The site considered here, on the ribonuclease P protein component of a Bacteroidales bacterium, poses a problem of mixed chemistry. Nonpolar side chains from a helix and neighbouring strands lie beside exposed backbone, an arginine and a lysine-rich loop. A binder that covers this surface displaces water from oily and charged groups alike, and has to accommodate both.

The target sequence is: MEQLRYTFPKEEKLCGELRIAELFRQGSAQIAYPLRACWRLIPLDSDSSDASPVFIKVMMSAPKKKLHRANKRNRAKRLMREAYRLQKHALWQQVSSMKSENGEAMQMQLAIVWLADEVLPYAKVYERMGRLLEKIQAQLS

The starting design, a minibinder of 78 residues, is: SLEQYRSFVESLNFTIDQLEKFEDSVEAALERARESGKVSESVILETEVGLNSISLTIFQAYFQYMVLDDKIDELEAQ

Co-folded model of the target and the binder:
Amino acid sequence: MEQLRYTFPKEEKLCGELRIAELFRQGSAQIAYPLRACWRLIPLDSDSSDASPVFIKVMMSAPKKKLHRANKRNRAKRLMREAYRLQKHALWQQVSSMKSENGEAMQMQLAIVWLADEVLPYAKVYERMGRLLEKIQAQLS
Amino acid sequence: SLEQYRSFVESLNFTIDQLEKFEDSVEAALERARESGKVSESVILETEVGLNSISLTIFQAYFQYMVLDDKIDELEAQ
């Protein structure tokens, strides 16, 4: 049995302005206030057969429109990262089992954006992140 | 120019507010349609596709907002 990893390493972070723009053009949306998500599946592009696959790449954002102070935006992002890294495994496992019509392994691109105009307690963020990820899992089924 | 970027951000801020209100209105209408039982499944599905498109437009607007904000921060630091 493979041991679960609760970290959020750099290779799991979604980056690239063009890549993110394409996600928002083609993706599927979900919401669990105070969180909004956009996701899509793409073929996993592996440069090496020996590398551990990254099945989910995620970006997290707290827009200035909602949280005007930088310290509050950083706190909101920290709460989202903590809640995500502790609850990502079911979604990760589900994506890891998926194949395209051509038998290609799949990767999820995921964006999570903060909707509230205030920072909320971690317990609330944790519970709503769980709901958000469950809603995305339901869309995949 | 900085003034042009600020003007764009202000317009985008207003647009996002309107889109979020529109999204809420469509979502409410969809909920009423589901509960009524009087609206065909095909109309419900088409409306759900439309709601997803509205949501994606909001994501695109938020992304543009963030890019412009970063540009403004860079210019203000000069």

The binder meets the target with two helices. Each round makes one or more changes to the template, meaning the best design so far, and compares the variant with it. All structures here are computed rather than measured, so every effect on binding is a prediction.

Round 1 makes the change E20D in helix 1, where the binder's glutamate forms a salt bridge with target K66. Predicted binding is weaker, and the template stays. The variant cannot be placed reliably on the target, so its contacts are unknown. Aspartate keeps the charge but is one methylene shorter, which suggests that reach matters here.

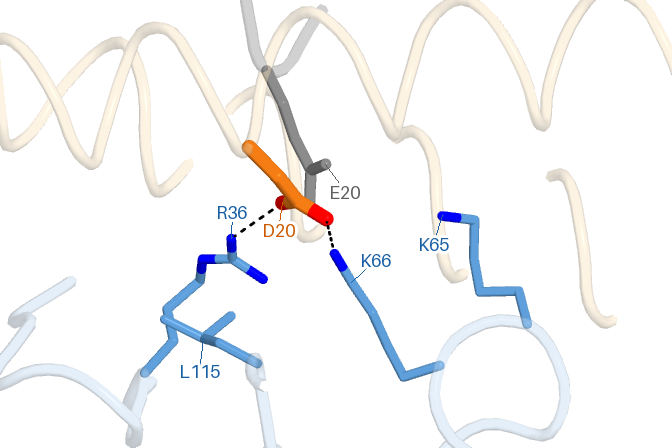
Close-up of E20D with target R36, K65 and K66, showing the old side chain in gray, the new one in orange and target residues in blue. Dashes in these pictures mark polar contacts in a single prediction; only those that persist from model to model count as bonds in the text.

Round 2 combines E20W with F59I. Binder E20 pairs with target K66, while F59, in helix 2, lies against target F24, R36, A37, C38 and V113. Predicted affinity falls sharply, and neither change is kept. No dependable bound arrangement emerges. Losing the charge and losing the broad phenyl ring could each be costly, but their effects cannot be separated.

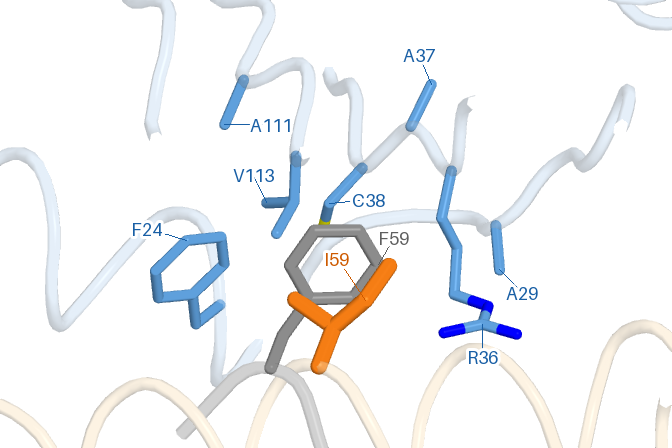
F59I with target F24, R36, A37, C38 and V113.

Round 3 introduces N52T and M66T in helix 2. Binder N52 hydrogen bonds to the backbone of target A29, and M66 only grazes target M59 and S61. The pair comes out behind in the prediction and is dropped. Its position on the target is uncertain. Threonine may be too short to replace the asparagine's hydrogen bond, although M66T could also contribute.

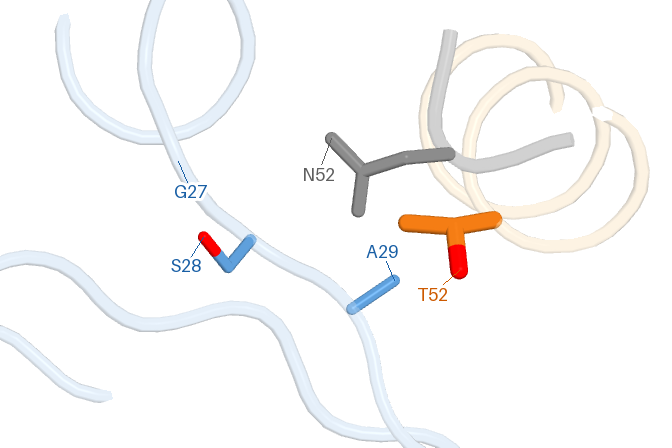
N52T beside target G27, S28 and A29.

Round 4 tests F63V in helix 2, where the phenyl ring covers E17, I20, A21 and F24 of the target helix. The modelled interaction gets weaker, so F63 stays. Valine reaches only target F24, and binder Q60 loses its hydrogen bond to that residue's backbone. A small branched side chain apparently cannot span this helical face.

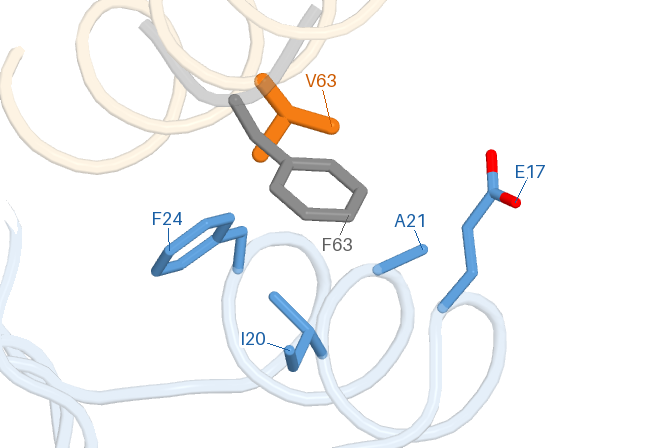
F63V with target E17, I20, A21 and F24.

Round 5 pairs F8E in helix 1 with Y62L in helix 2. Binder F8 has no lasting contact with the target, whereas Y62 rests on target P63 and K65. Predicted affinity rises, and both changes enter the template. E8 also makes no consistent contact, and L62 keeps target P63 but gives up K65, against which binder N13 no longer packs either. Leucine may fit the proline more economically, and an added negative charge may suit this basic site from a distance, but the contacts alone do not explain the gain.

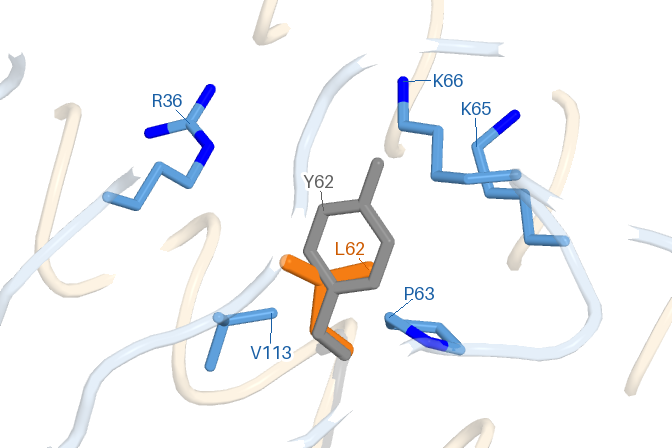
Y62L with target R36, P63, K65 and V113.

Round 6 brings D17Y together with F59R. Binder D17, in helix 1, forms a salt bridge with target K65, and F59 occupies the patch around target F24, C38 and V113. The variant comes out far behind in the prediction and is discarded. It has no trustworthy pose. A plausible reading is that one change removes a charge pair while the other brings a positive charge into mostly nonpolar surroundings, close to target R36.

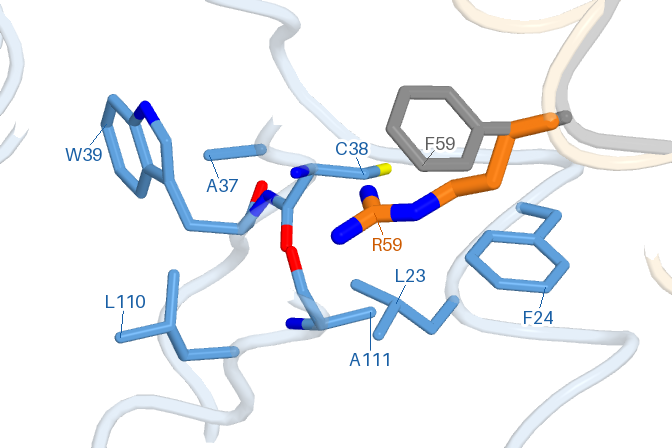
F59R, with the variant laid onto the earlier design's pose, among target F24, A37, C38 and W39.

Round 7 makes the changes F59Y and V67N, both in helix 2. Binder F59 sits between target F24 and the strands, while V67 just brushes target E17. Predicted binding is much weaker, and the template is unchanged. Y59 retains the ring's contacts and adds a hydrogen bond to the backbone of target A37, and N67 bonds to target E17. However, binder E20 loses a salt bridge that it makes with target R36 in the template. The new hydrogen bonds may not repay the cost of stripping water from polar groups, though neither change can be blamed alone.

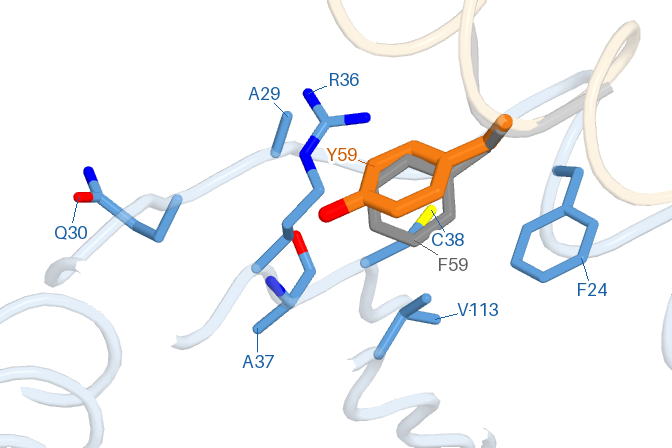
F59Y with target F24, R36, A37, C38 and V113.

Round 8 tests N13R in helix 1 and D69Q in helix 2. Binder N13 hydrogen bonds to target K65, and D69 lies against target K64. Predicted affinity falls, and both are set aside. R13 and Q69 each touch the same lysine as before, and binder E20 gains a salt bridge with target K65. The contacts offer no clear explanation, but both changes make the binder more positive beside a positive loop, which is probably unfavorable.

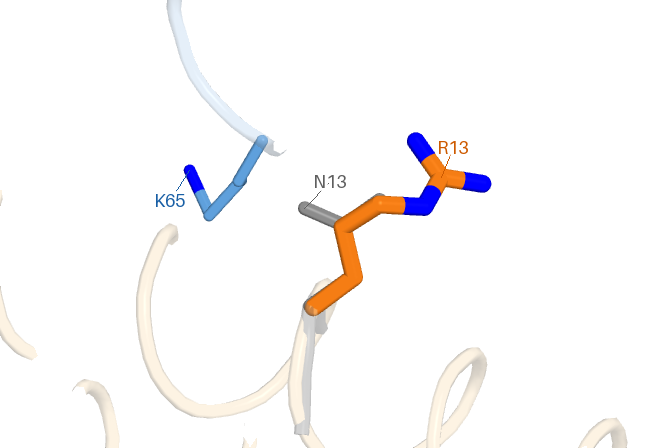
N13R next to target K65.

Round 9 combines E20N with D73Y. Binder E20 bridges to target R36 and K66, and D73, near the end of helix 2, pairs with target K64. The modelled interaction gets much weaker, so both acids remain. The variant finds no well-defined place on the target. Neutral side chains cannot form these salt bridges, a likely cause, although the share of each position is unknown.

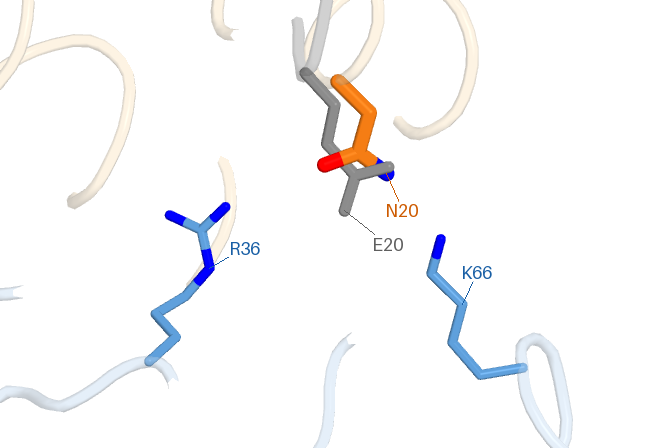
E20N with target R36 and K66.

Round 10 introduces F59R and M66R. Binder F59 covers target F24 and the adjoining strands, and in this template M66 leans on target P63. Predicted affinity falls steeply, and the variant is not retained. Its binding geometry is unresolved. Both changes put positive charge where nonpolar side chains met the target, so poor solvation and repulsion from the basic site are reasonable suspects.

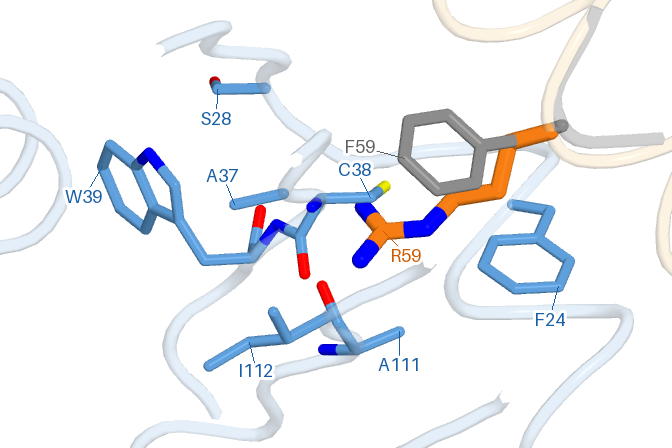
F59R, with the variant superimposed on the earlier design's pose, near target F24, S28, A37 and C38.

Round 11 makes the changes E27M in helix 1 and V67I in helix 2. Binder E27 has no regular partner on the target, and V67 scarcely reaches target E17. This variant comes out ahead in the prediction and becomes the template. M27 now lies against target I31, and I67 makes fuller contact with target E17. Both appear to extend the packed surface at its edges, and either or both could supply the gain.

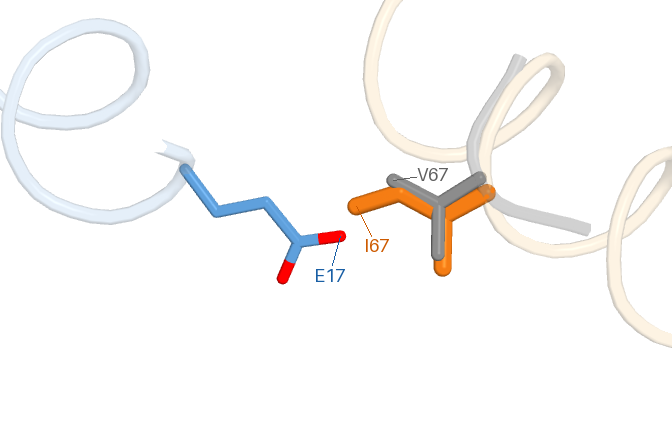
V67I beside target E17.

Round 12 applies L62Y and I67V, restoring the starting residues at both positions. Binder L62 contacts target P63, and I67 contacts target E17. Predicted binding is weaker, so L62 and I67 stay. Y62 touches both P63 and K65 of the target, while V67 nearly loses target E17. The result suggests that at least one of L62 and I67 is useful, without showing which.

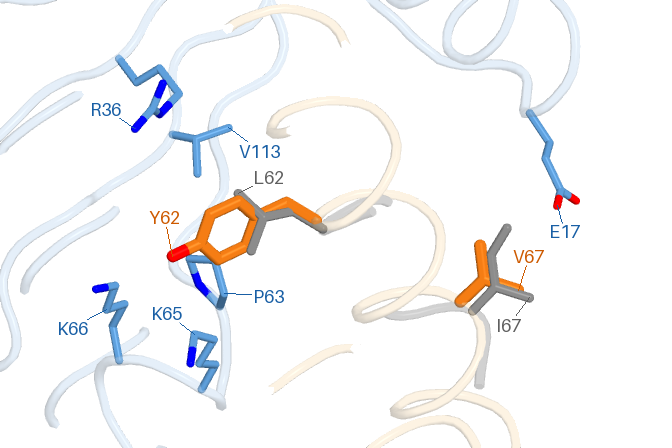
L62Y and I67V with target E17, P63 and K65.

Round 13 tests Y65Q in helix 2, where the binder's tyrosine lies along target K65. The modelled interaction gets stronger, and Q65 is carried forward. Glutamine makes only glancing contact with that lysine, and binder N13 loses its hydrogen bond to it, so the contacts do not account for the improvement. One possibility is that a flexible polar side chain is easier to accommodate beside the charged loop than a bulky ring.

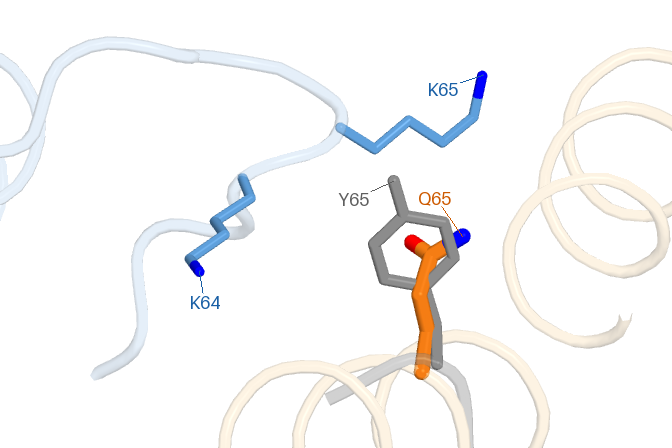
Y65Q with target K64 and K65.

Round 14 pairs N13S with I16R in helix 1. In the template, both binder residues rest against target K65. The variant finishes far behind in the prediction and is dropped. No reliable complex is obtained. Serine offers less surface to the lysine's hydrocarbon stem, and arginine would place a like charge beside its tip, so either change may disturb the fit.

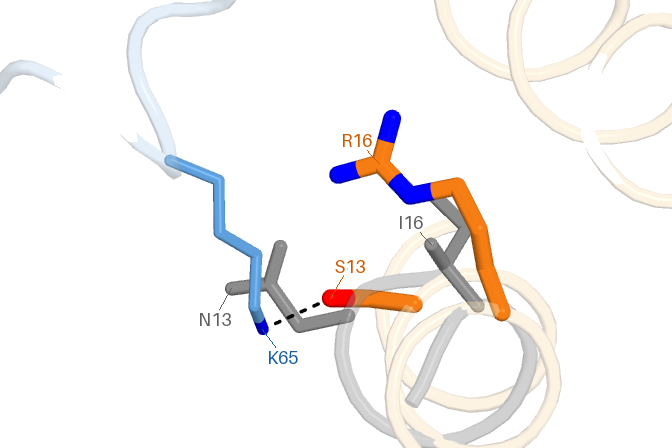
I16R and N13S around target K65.

Round 15 combines N52T with L56F in helix 2. Binder N52 now hydrogen bonds to the backbone of target G27 and A29, and L56 sits over target G27. Predicted binding is far weaker, and the template stands. The pose is too uncertain to assign contacts. Because glycine allows a close approach to the backbone, a rigid ring may crowd this spot, while threonine may lose the hydrogen bonds. As in round 3, the effect of N52T is not isolated.

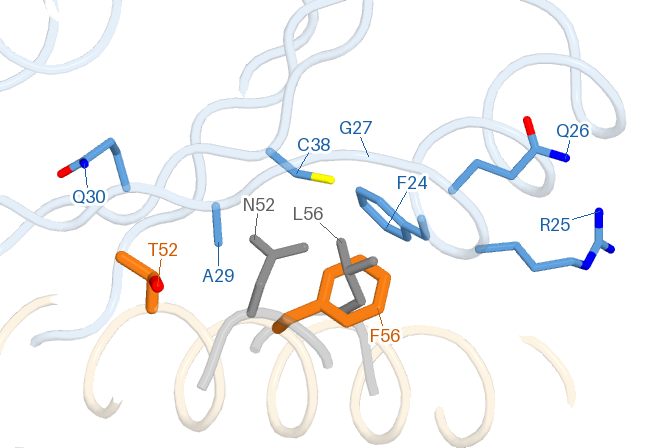
L56F and N52T with target F24, Q26, G27 and A29.

Round 16 makes the change D73E at the binder's salt bridge with target K64. Predicted affinity is essentially unchanged, and the template keeps D73. Glutamate forms the same salt bridge. Unlike position 20, this position seems to accept either acid, perhaps because the flexible lysine can adjust to the difference in length.

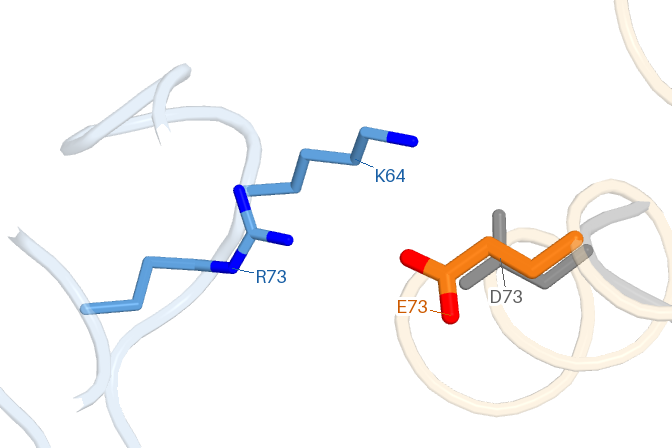
D73E with target K64 and R73.

Round 17 tests L56E, replacing the binder leucine that covers target G27. The modelled interaction becomes much weaker, and L56 is retained. E56 has no stable contact with the target. Binder N52 loses its hydrogen bonds to the backbone of target G27 and A29, and F59 loses target V113, although binder M66 gains contact with target F24. Taken with round 15, this suggests that a nonpolar side chain of moderate size helps seat this stretch of helix 2.

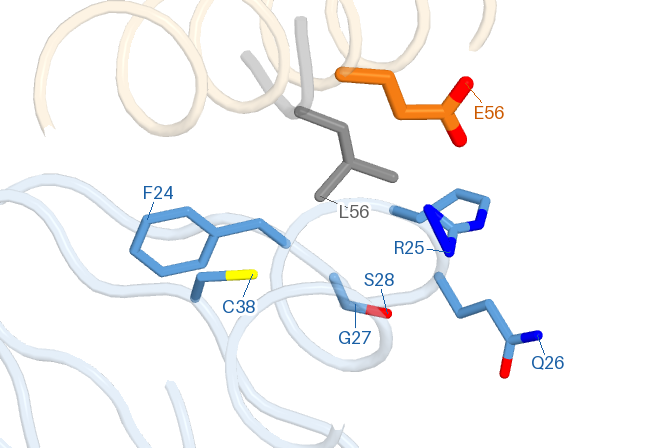
L56E with target F24, R25, G27 and S28.

Round 18 introduces F63I at the binder ring that spans target E17, I20, A21 and F24. Predicted affinity falls by a wide margin, and the change is not kept. Isoleucine, like valine in round 4, touches only target F24. Since both replacements are nonpolar, the position probably depends on the length and flat shape of phenylalanine as well as its hydrophobicity.

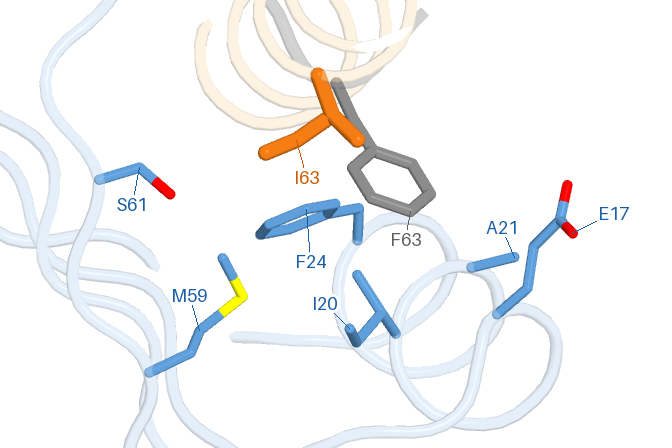
F63I facing target E17, I20, A21 and F24.

Round 19 makes the change I58S in helix 2, where the isoleucine lies against target R36. The variant comes out far behind in the prediction, so I58 remains. Serine hydrogen bonds to the arginine, but binder E20 loses its salt bridge with it. The isoleucine may support the arginine's hydrocarbon stem and hold its charged end toward E20, a role that a small hydroxyl side chain seems unable to fill.

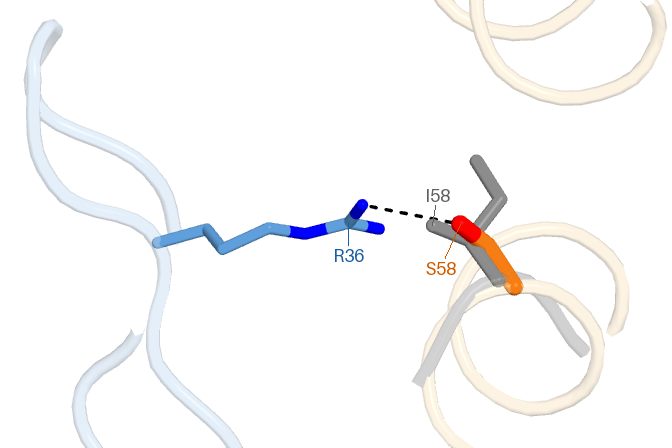
I58S beside target R36.

The best design overall is the template established in round 13, which carries F8E, E27M, Y62L, Y65Q and V67I. Its predicted binding is far stronger than that of the starting design, and its interface is modelled with confidence.

Its sequence is: SLEQYRSEVESLNFTIDQLEKFEDSVMAALERARESGKVSESVILETEVGLNSISLTIFQALFQQMILDDKIDELEAQ

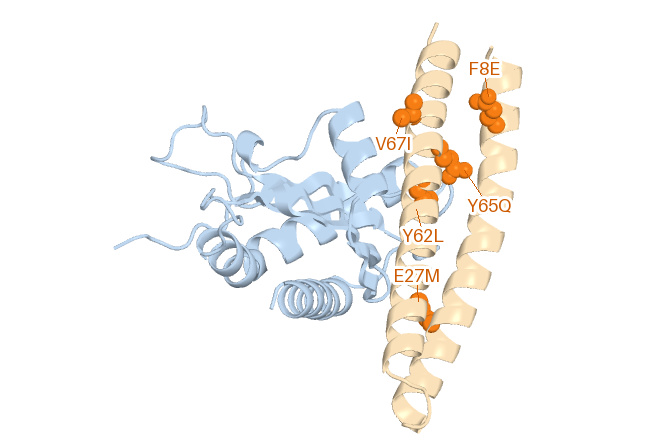
The whole final complex, with the target in pale blue, the binder in pale orange and the side chains that differ from the start as orange spheres.

For this target, the predictions favor a nonpolar face on helix 2 flanked by acids. Binder F63 spans the target helix, F59 covers target F24 and the strands, L56 lies over target G27, and I58 supports target R36. Single changes show the value of L56, I58 and F63, whereas the case for F59 rests on paired changes that all fall far behind. Beside this face, the amides of binder N52 and Q60 hydrogen bond to the target backbone.

Around it, the favored design sets binder D17 against target K65, E20 against target R36 and K66, E23 against target R36, and D73 against target K64. Position 20 appears to need the reach of glutamate, while position 73 takes either acid. Binder N13 and I16 lie along target K65, and glutamine is preferred to tyrosine at binder position 65. E8 with L62, and M27 with I67, are favored as pairs, with the nonpolar members contacting target P63, I31 and E17 respectively.

The predictions argue against shrinking the aromatic side chains at positions 59 and 63, putting polar or charged groups into the nonpolar face, neutralizing the acids that meet the basic residues, and adding positive charge near the lysine loop. In these models, a new hydrogen bond is no assurance of improvement when it comes with the loss of nonpolar packing or an existing salt bridge.